Engineer: An arginine sits in a loop of our target, the cyanophage baseplate Pam3 plug gp18 domain-containing protein, facing an antibody Fv.

Target: MSRYSVAVQALPAQTFTARLGKNTVTVELQWMARFEVFRVNILTALDSPLTMGRFLLPNIDLLAGLYPPPSISYGSLVLEGDPATPDNLGIDNVLVWSDE

Starting Fv: VH: EVQLVESGGGLVQPGRSLRLSCTASGFTFSKNIMDWVRQAPGKGLEWVAEIHRSPYSSHTEYAESVKGRFTISRDDSKSIVYLQMNSLRTEDTALYYCTRLQFVITPDGIYEWFDVWGKGTTVTVSS VL: DIQMTQSPSSVSASVGDRVTITCRASQSISNHLNWYQQKPGKAPKLLIYKASTLHSGVPSRFSGSGSGTDFTLTISSLQPEDFASYFCQQGNSLPPTFGGGTKVEME

Here is the predicted structure of the unmutated complex.
Amino acid sequence: MSRYSVAVQALPAQTFTARLGKNTVTVELQWMARFEVFRVNILTALDSPLTMGRFLLPNIDLLAGLYPPPSISYGSLVLEGDPATPDNLGIDNVLVWSDE
Amino acid sequence: EVQLVESGGGLVQPGRSLRLSCTASGFTFSKNIMDWVRQAPGKGLEWVAEIHRSPYSSHTEYAESVKGRFTISRDDSKSIVYLQMNSLRTEDTALYYCTRLQFVITPDGIYEWFDVWGKGTTVTVSS
Amino acid sequence: DIQMTQSPSSVSASVGDRVTITCRASQSISNHLNWYQQKPGKAPKLLIYKASTLHSGVPSRFSGSGSGTDFTLTISSLQPEDFASYFCQQGNSLPPTFGGGTKVEME
Repeated sequence: MSRYSVAVQALPAQTFTARLGKNTVTVELQWMARFEVFRVNILTALDSPLTMGRFLLPNIDLLAGLYPPPSISYGSLVLEGDPATPDNLGIDNVLVWSDE
Repeated sequence: EVQLVESGGGLVQPGRSLRLSCTASGFTFSKNIMDWVRQAPGKGLEWVAEIHRSPYSSHTEYAESVKGRFTISRDDSKSIVYLQMNSLRTEDTALYYCTRLQFVITPDGIYEWFDVWGKGTTVTVSS
Repeated sequence: DIQMTQSPSSVSASVGDRVTITCRASQSISNHLNWYQQKPGKAPKLLIYKASTLHSGVPSRFSGSGSGTDFTLTISSLQPEDFASYFCQQGNSLPPTFGGGTKVEME
């Protein structure tokens, strides 16, 4: 079992690469002020959509329900702690990857 | 009981101004997105404007037909949402409803609807 | 803007009848479709959201179906209190837009 935090900054928008076990992905976060939630897009290393338009909610696996090829496991990606805002992201909460 | 009560409607000439008020009760007003929707006589409903909730209450959205002429604002201490209507035109003639936007955020989407409506206030723009 | 087209514009029916109202969007709105009931002199009242989910307190004789561009509101057995106008509304994109309405009248 592996588990580590994925670094994020307290910003209303950001794009970064992250390693999810053996896989490298691009993560895009965008604050949606109207609904007070971050929208999340995750792209594969080949810039193909892995998941698009999910929401960064506490204790919800952003990778749930994906149908990857049998040889690929992306694990789980979960926000732990307080609900995320542009002022507290990565401060009052932590984005956590695990291979459970 | 959740209630919305509009006021400030009336008969005005084209080019004049009116300010509508909507007084809210029975819910935590500052935590709710508020909208105006209008219904011209014998016509369907047309969305007009929206104001976001605290702390983003300075964020507003407008229908193209009213943009630049109408201003939505709110006073959370009084639980009132306003619609300042300038440069009124005959096509602005309608019953104006104050509404509360409700929404739910799910893994598969954000779903929204107007769950509480006032009785409306009538604006008639006629020369 | 997404145009919402309702049909029929009116229907005459009797208590106990099955009533079906359709709504078509000018482009896909997935399942972001709401239905409202409006009685004369009253504000609209939510019946259905998410195309098919009944709002709290709405009788089970109301049902909604559809996805994409074509949606249906069904009243399985019309009751006296159901004589009203019905409106669809898309919540997929700003601006939210409404259908022209369907008036359900006593035959």

What surrounds that arginine?

Analyst: Every structure and outcome here is a computed prediction, and none comes from an assay. Numbering each chain sequentially, target R34 forms salt bridges with heavy E50 and E112. Heavy R53 pairs with target E36, while heavy F103, I105 and I110 gather around target F35.

Engineer: Heavy E112D shortens one of those partners of target R34. What happens?

Analyst: Predicted binding is essentially unchanged, so the start remains our reference, the best design so far. Aspartate keeps the salt bridge and also meets target F35.

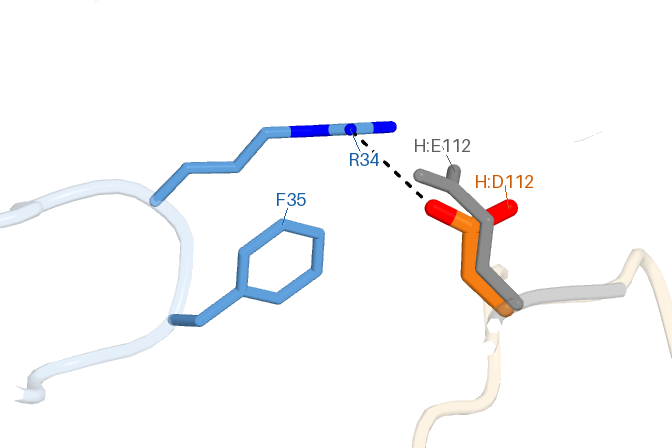
Heavy E112D beside target R34 and F35, with the old side chain gray, the new one orange and target residues blue. Dashes in these pictures mark polar contacts in a single prediction; the text counts only contacts that most of the models share.

Engineer: What about heavy F103V with P107D? The phenylalanine rests against target F35, and the proline grazes target R54.

Analyst: This mutant ranks far lower and cannot be placed reliably. Lost aromatic packing could be responsible, as could a more flexible, more acidic CDR-H3.

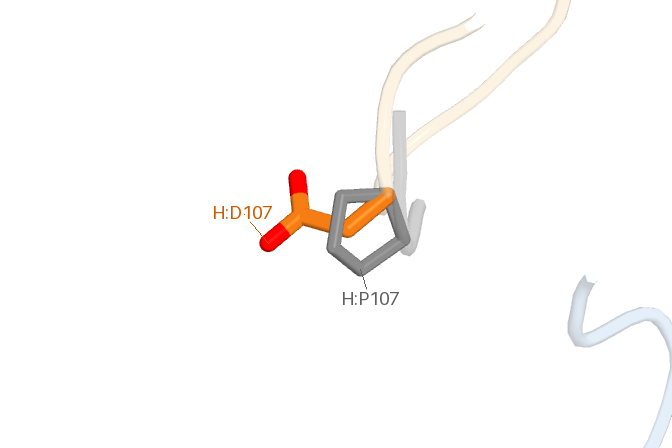
Heavy P107D, with no target residue near enough to draw.

Engineer: And heavy I33V with P107N, where the isoleucine lies against target R34?

Analyst: Predicted binding is weaker. Valine only brushes R34, and asparagine skims target R54, L57 and I60. Looser packing may explain it, although heavy E112 gains contact with target F35.

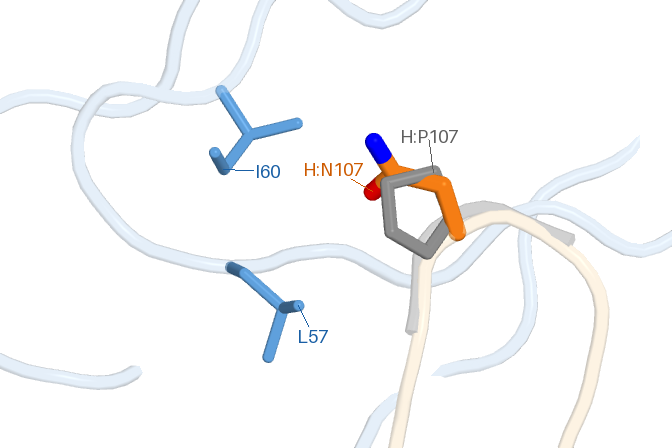
Heavy P107N near target L57 and I60.

Engineer: Heavy L101 just reaches target R34, and heavy I110 contacts target M32, F35 and F55. How does L101D with I110W fare?

Analyst: It is expected to reduce affinity sharply, and no dependable binding geometry emerges. Tryptophan may crowd the hydrophobic patch, or aspartate may be costly to bury.

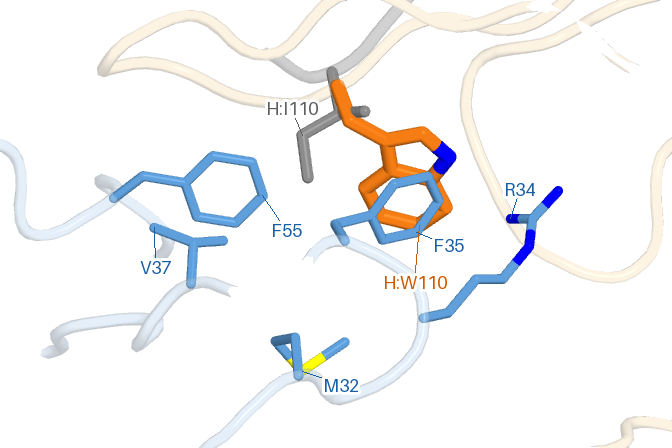
Heavy I110W among target M32, R34, F35, V37 and F55.

Engineer: Heavy Y56 hydrogen-bonds to target W31 and leans on W31, A33 and E36. Suppose Y56G accompanies heavy E112D?

Analyst: That mutant ranks higher and becomes the reference. Glycine scarcely contacts target E36, while heavy D112 and I33 both meet target F35. Since E112D alone is neutral, removing the tyrosine probably helps, perhaps by letting CDR-H2 settle differently.

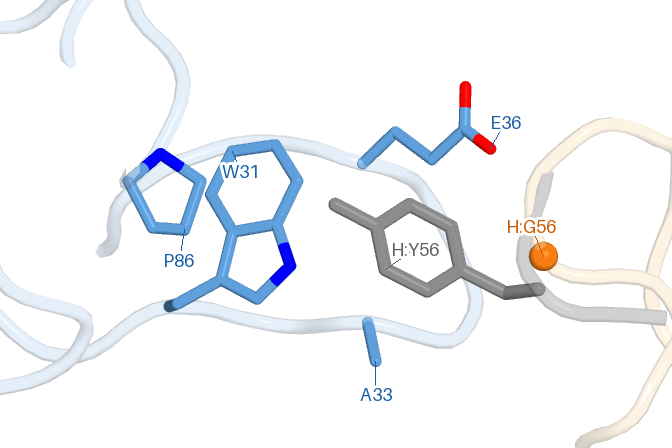
Heavy Y56G with target W31, A33, E36 and P86.

Engineer: Heavy R53 now bonds to target E36 and the F35 backbone, while heavy D112 pairs with target R34. What do R53Y and D112Y do together?

Analyst: Predicted binding is much weaker, with no trustworthy placement. Tyrosine cannot replace either salt bridge, a likely cause, though the mutations' effects cannot be separated.

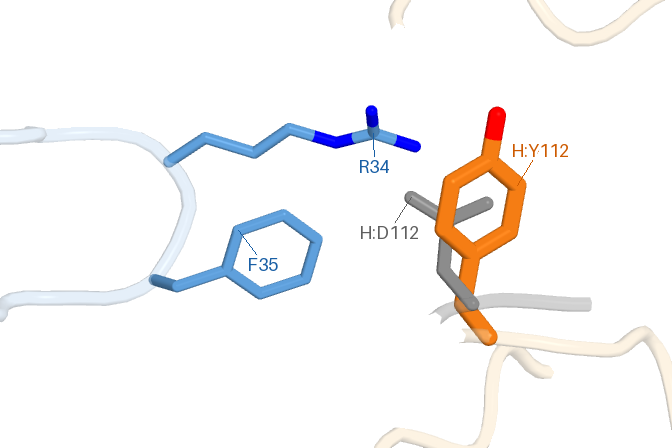
Heavy D112Y beside target R34 and F35.

Engineer: Heavy H52 sits against target R34. What about H52E?

Analyst: It is expected to enhance affinity greatly and becomes the reference. Glutamate hydrogen-bonds to the target F35 backbone, despite lying against the like-charged target E36. The heavy G56 backbone bonds to E36, heavy H59 meets R34, and heavy L101 meets F35, while heavy I33 leaves R34. This network plausibly outweighs the repulsion.

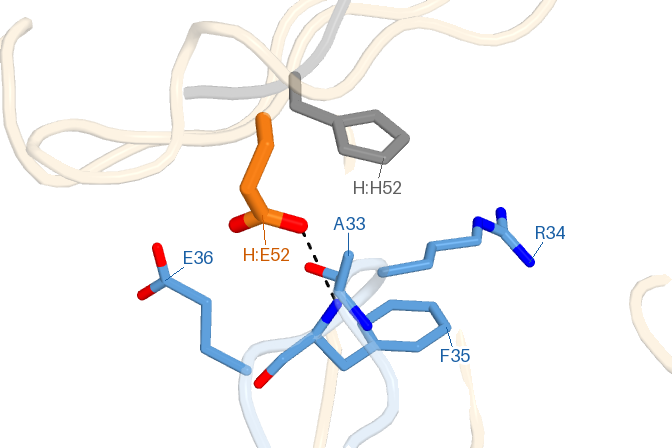
Heavy H52E with target A33, R34, F35 and E36.

Engineer: Heavy P55 grazes target E36, and heavy H59 rests on target A33 and R34. How about P55K with H59F?

Analyst: The pair ranks far lower. Lysine finds no lasting partner, and phenylalanine retains only R34. Heavy E52 and R53 lose their bonds to the target F35 backbone, suggesting that CDR-H2 shifts.

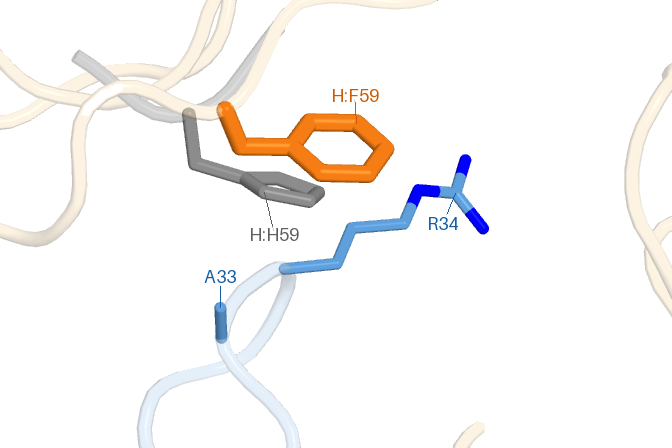
Heavy H59F beside target A33 and R34.

Engineer: Take heavy E52T with G56Y. The present residues bond to the target F35 backbone and target E36, respectively.

Analyst: Predicted binding is far weaker. Threonine bonds to the target R34 backbone instead, and tyrosine lies against E36 without the hydrogen bond. Heavy R53 and L101 lose their hold on F35. Shorter reach, restored bulk or both may disrupt the network.

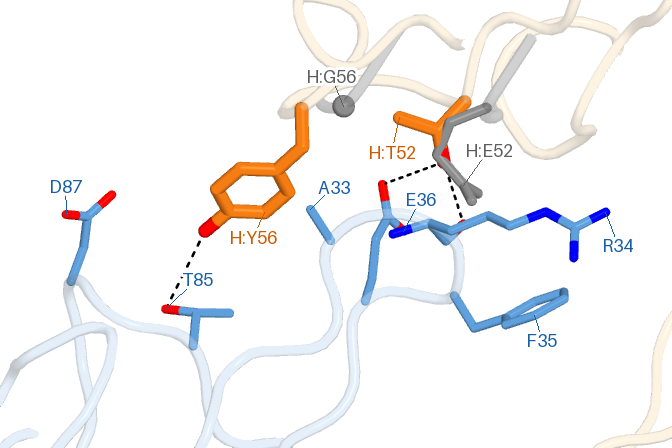
Heavy E52T and G56Y with target A33, R34, F35, E36, T85 and D87.

Engineer: What if that glycine changes through heavy G56L, alongside light L94A, whose leucine contacts target R34?

Analyst: A large reduction in affinity is expected, and the binding arrangement becomes uncertain. Heavy position 56 may have little room for a side chain, but lost packing around R34 could also matter.

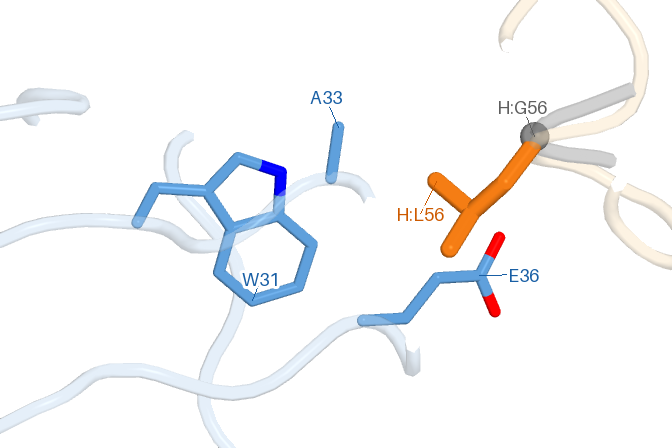
Heavy G56L laid onto the reference's pose, with target W31, A33 and E36.

Engineer: Heavy N32 has no consistent target contact, and heavy G109 brushes target F55. What comes of N32H with G109A?

Analyst: Predicted binding is stronger, and both mutations enter the reference. Neither residue gains contacts, and heavy R53 loses packing against target E36 while keeping its salt bridge. The contacts do not explain this gain.

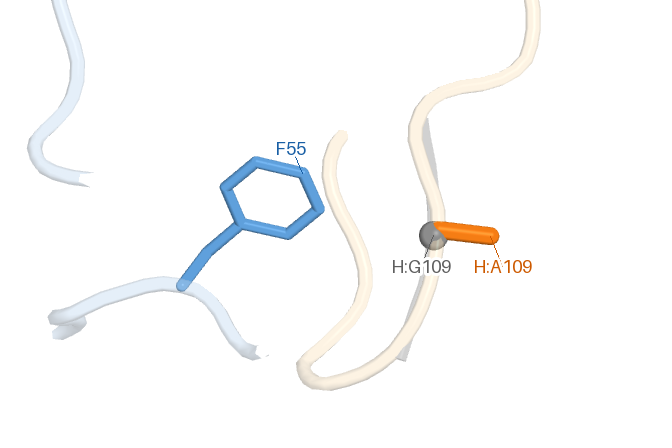
Heavy G109A near target F55.

Engineer: Light L94E puts an acid where leucine touches target R34. How does it rank?

Analyst: Far lower. A salt bridge to R34 forms, but heavy E52 and R53 also pick up contacts with R34, while heavy E52 and I33 lose theirs with target F35. The added charge may draw the loop out of its favored alignment.

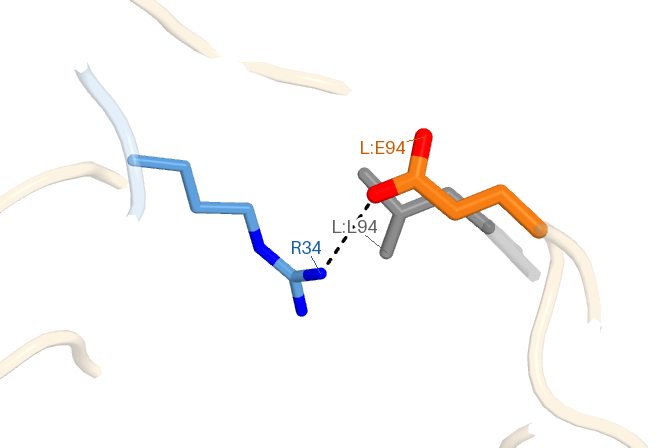
Light L94E beside target R34.

Engineer: Heavy I105 nestles against target V37, F55 and L57. And I105F?

Analyst: It is expected to reduce affinity substantially. The ring keeps those partners and adds target F35, but heavy P107 loses target I60. The extra bulk probably displaces the CDR-H3 tip.

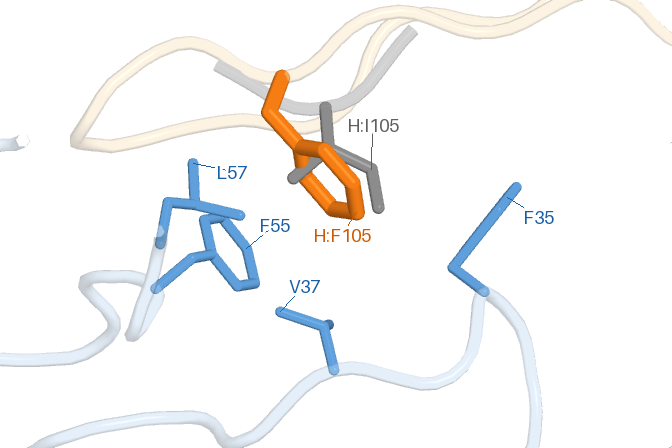
Heavy I105F among target F35, V37, F55 and L57.

Engineer: Consider heavy I33V with R53K. The isoleucine contacts target F35, and the arginine links that residue's backbone with target E36.

Analyst: Predicted binding is much weaker. Lysine keeps the E36 salt bridge, but neither it nor heavy E52 bonds to the F35 backbone, and valine merely grazes target R34. Charge alone may be insufficient, though the smaller valine could share the blame.

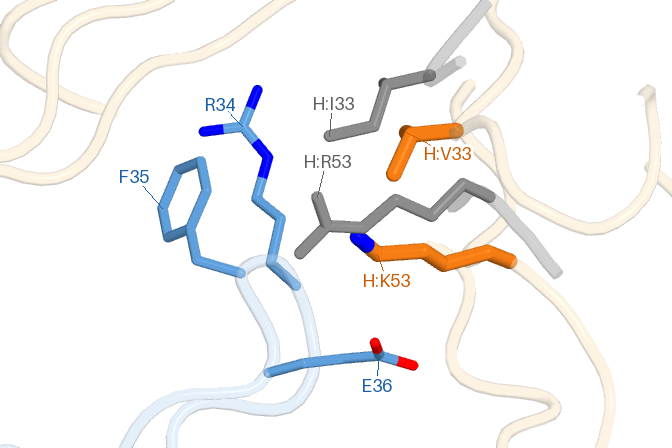
Heavy R53K and I33V with target R34, F35 and E36.

Engineer: What about heavy H59Y with F103H? The histidine meets target A33 and R34, and the phenylalanine meets target F35.

Analyst: This mutant ranks far lower, with no reliable fit. Tyrosine may crowd the target loop, or the more polar histidine may suit F35 poorly.

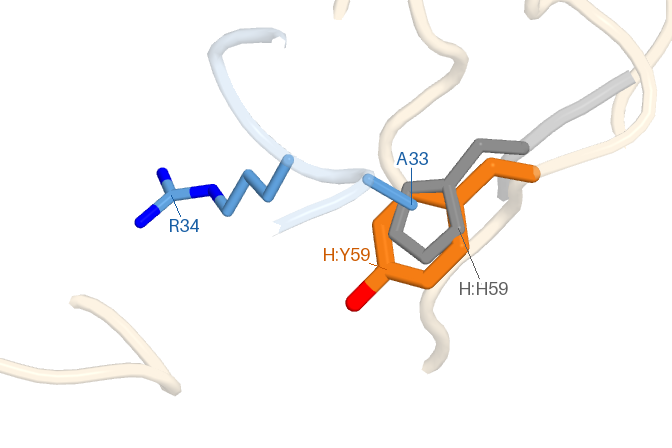
Heavy H59Y laid onto the reference's pose, with target A33 and R34.

Engineer: Which design comes out best overall?

Analyst: The one carrying heavy N32H, H52E, Y56G, G109A and E112D, which ranks far higher than the start.

Its sequence: VH: EVQLVESGGGLVQPGRSLRLSCTASGFTFSKHIMDWVRQAPGKGLEWVAEIERSPGSSHTEYAESVKGRFTISRDDSKSIVYLQMNSLRTEDTALYYCTRLQFVITPDAIYDWFDVWGKGTTVTVSS VL: DIQMTQSPSSVSASVGDRVTITCRASQSISNHLNWYQQKPGKAPKLLIYKASTLHSGVPSRFSGSGSGTDFTLTISSLQPEDFASYFCQQGNSLPPTFGGGTKVEME

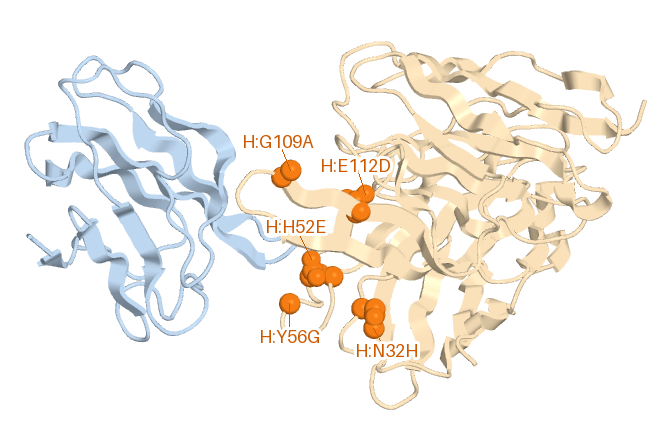
The final complex, with the target pale blue, the binder pale orange and side chains that differ from the start as orange spheres.

Engineer: So what does this target want from a binder?

Analyst: The predictions favor a precise polar grip on target R34, F35 and E36. Acids at heavy 50 and 112 pair with R34, flanked by heavy H59 and light L94. Glutamate at heavy 52 and arginine at heavy 53 bond to the F35 backbone, with the arginine also pairing with E36 and glycine preferred at heavy 56.

They also favor closely fitted hydrophobic side chains: heavy I33, L101, F103 and I110 around target F35, and heavy I105 against target V37, F55 and L57. Nearby, heavy P107 contacts target I60 and bonds backbone to backbone with F55, while heavy D108 pairs with target R54.

They argue against an aromatic ring at heavy 105, an acid at light 94 and, less certainly, bulk at heavy 56. Every mutant modelled as losing a bond to the target F35 backbone ranks far lower, even when it gains a salt bridge.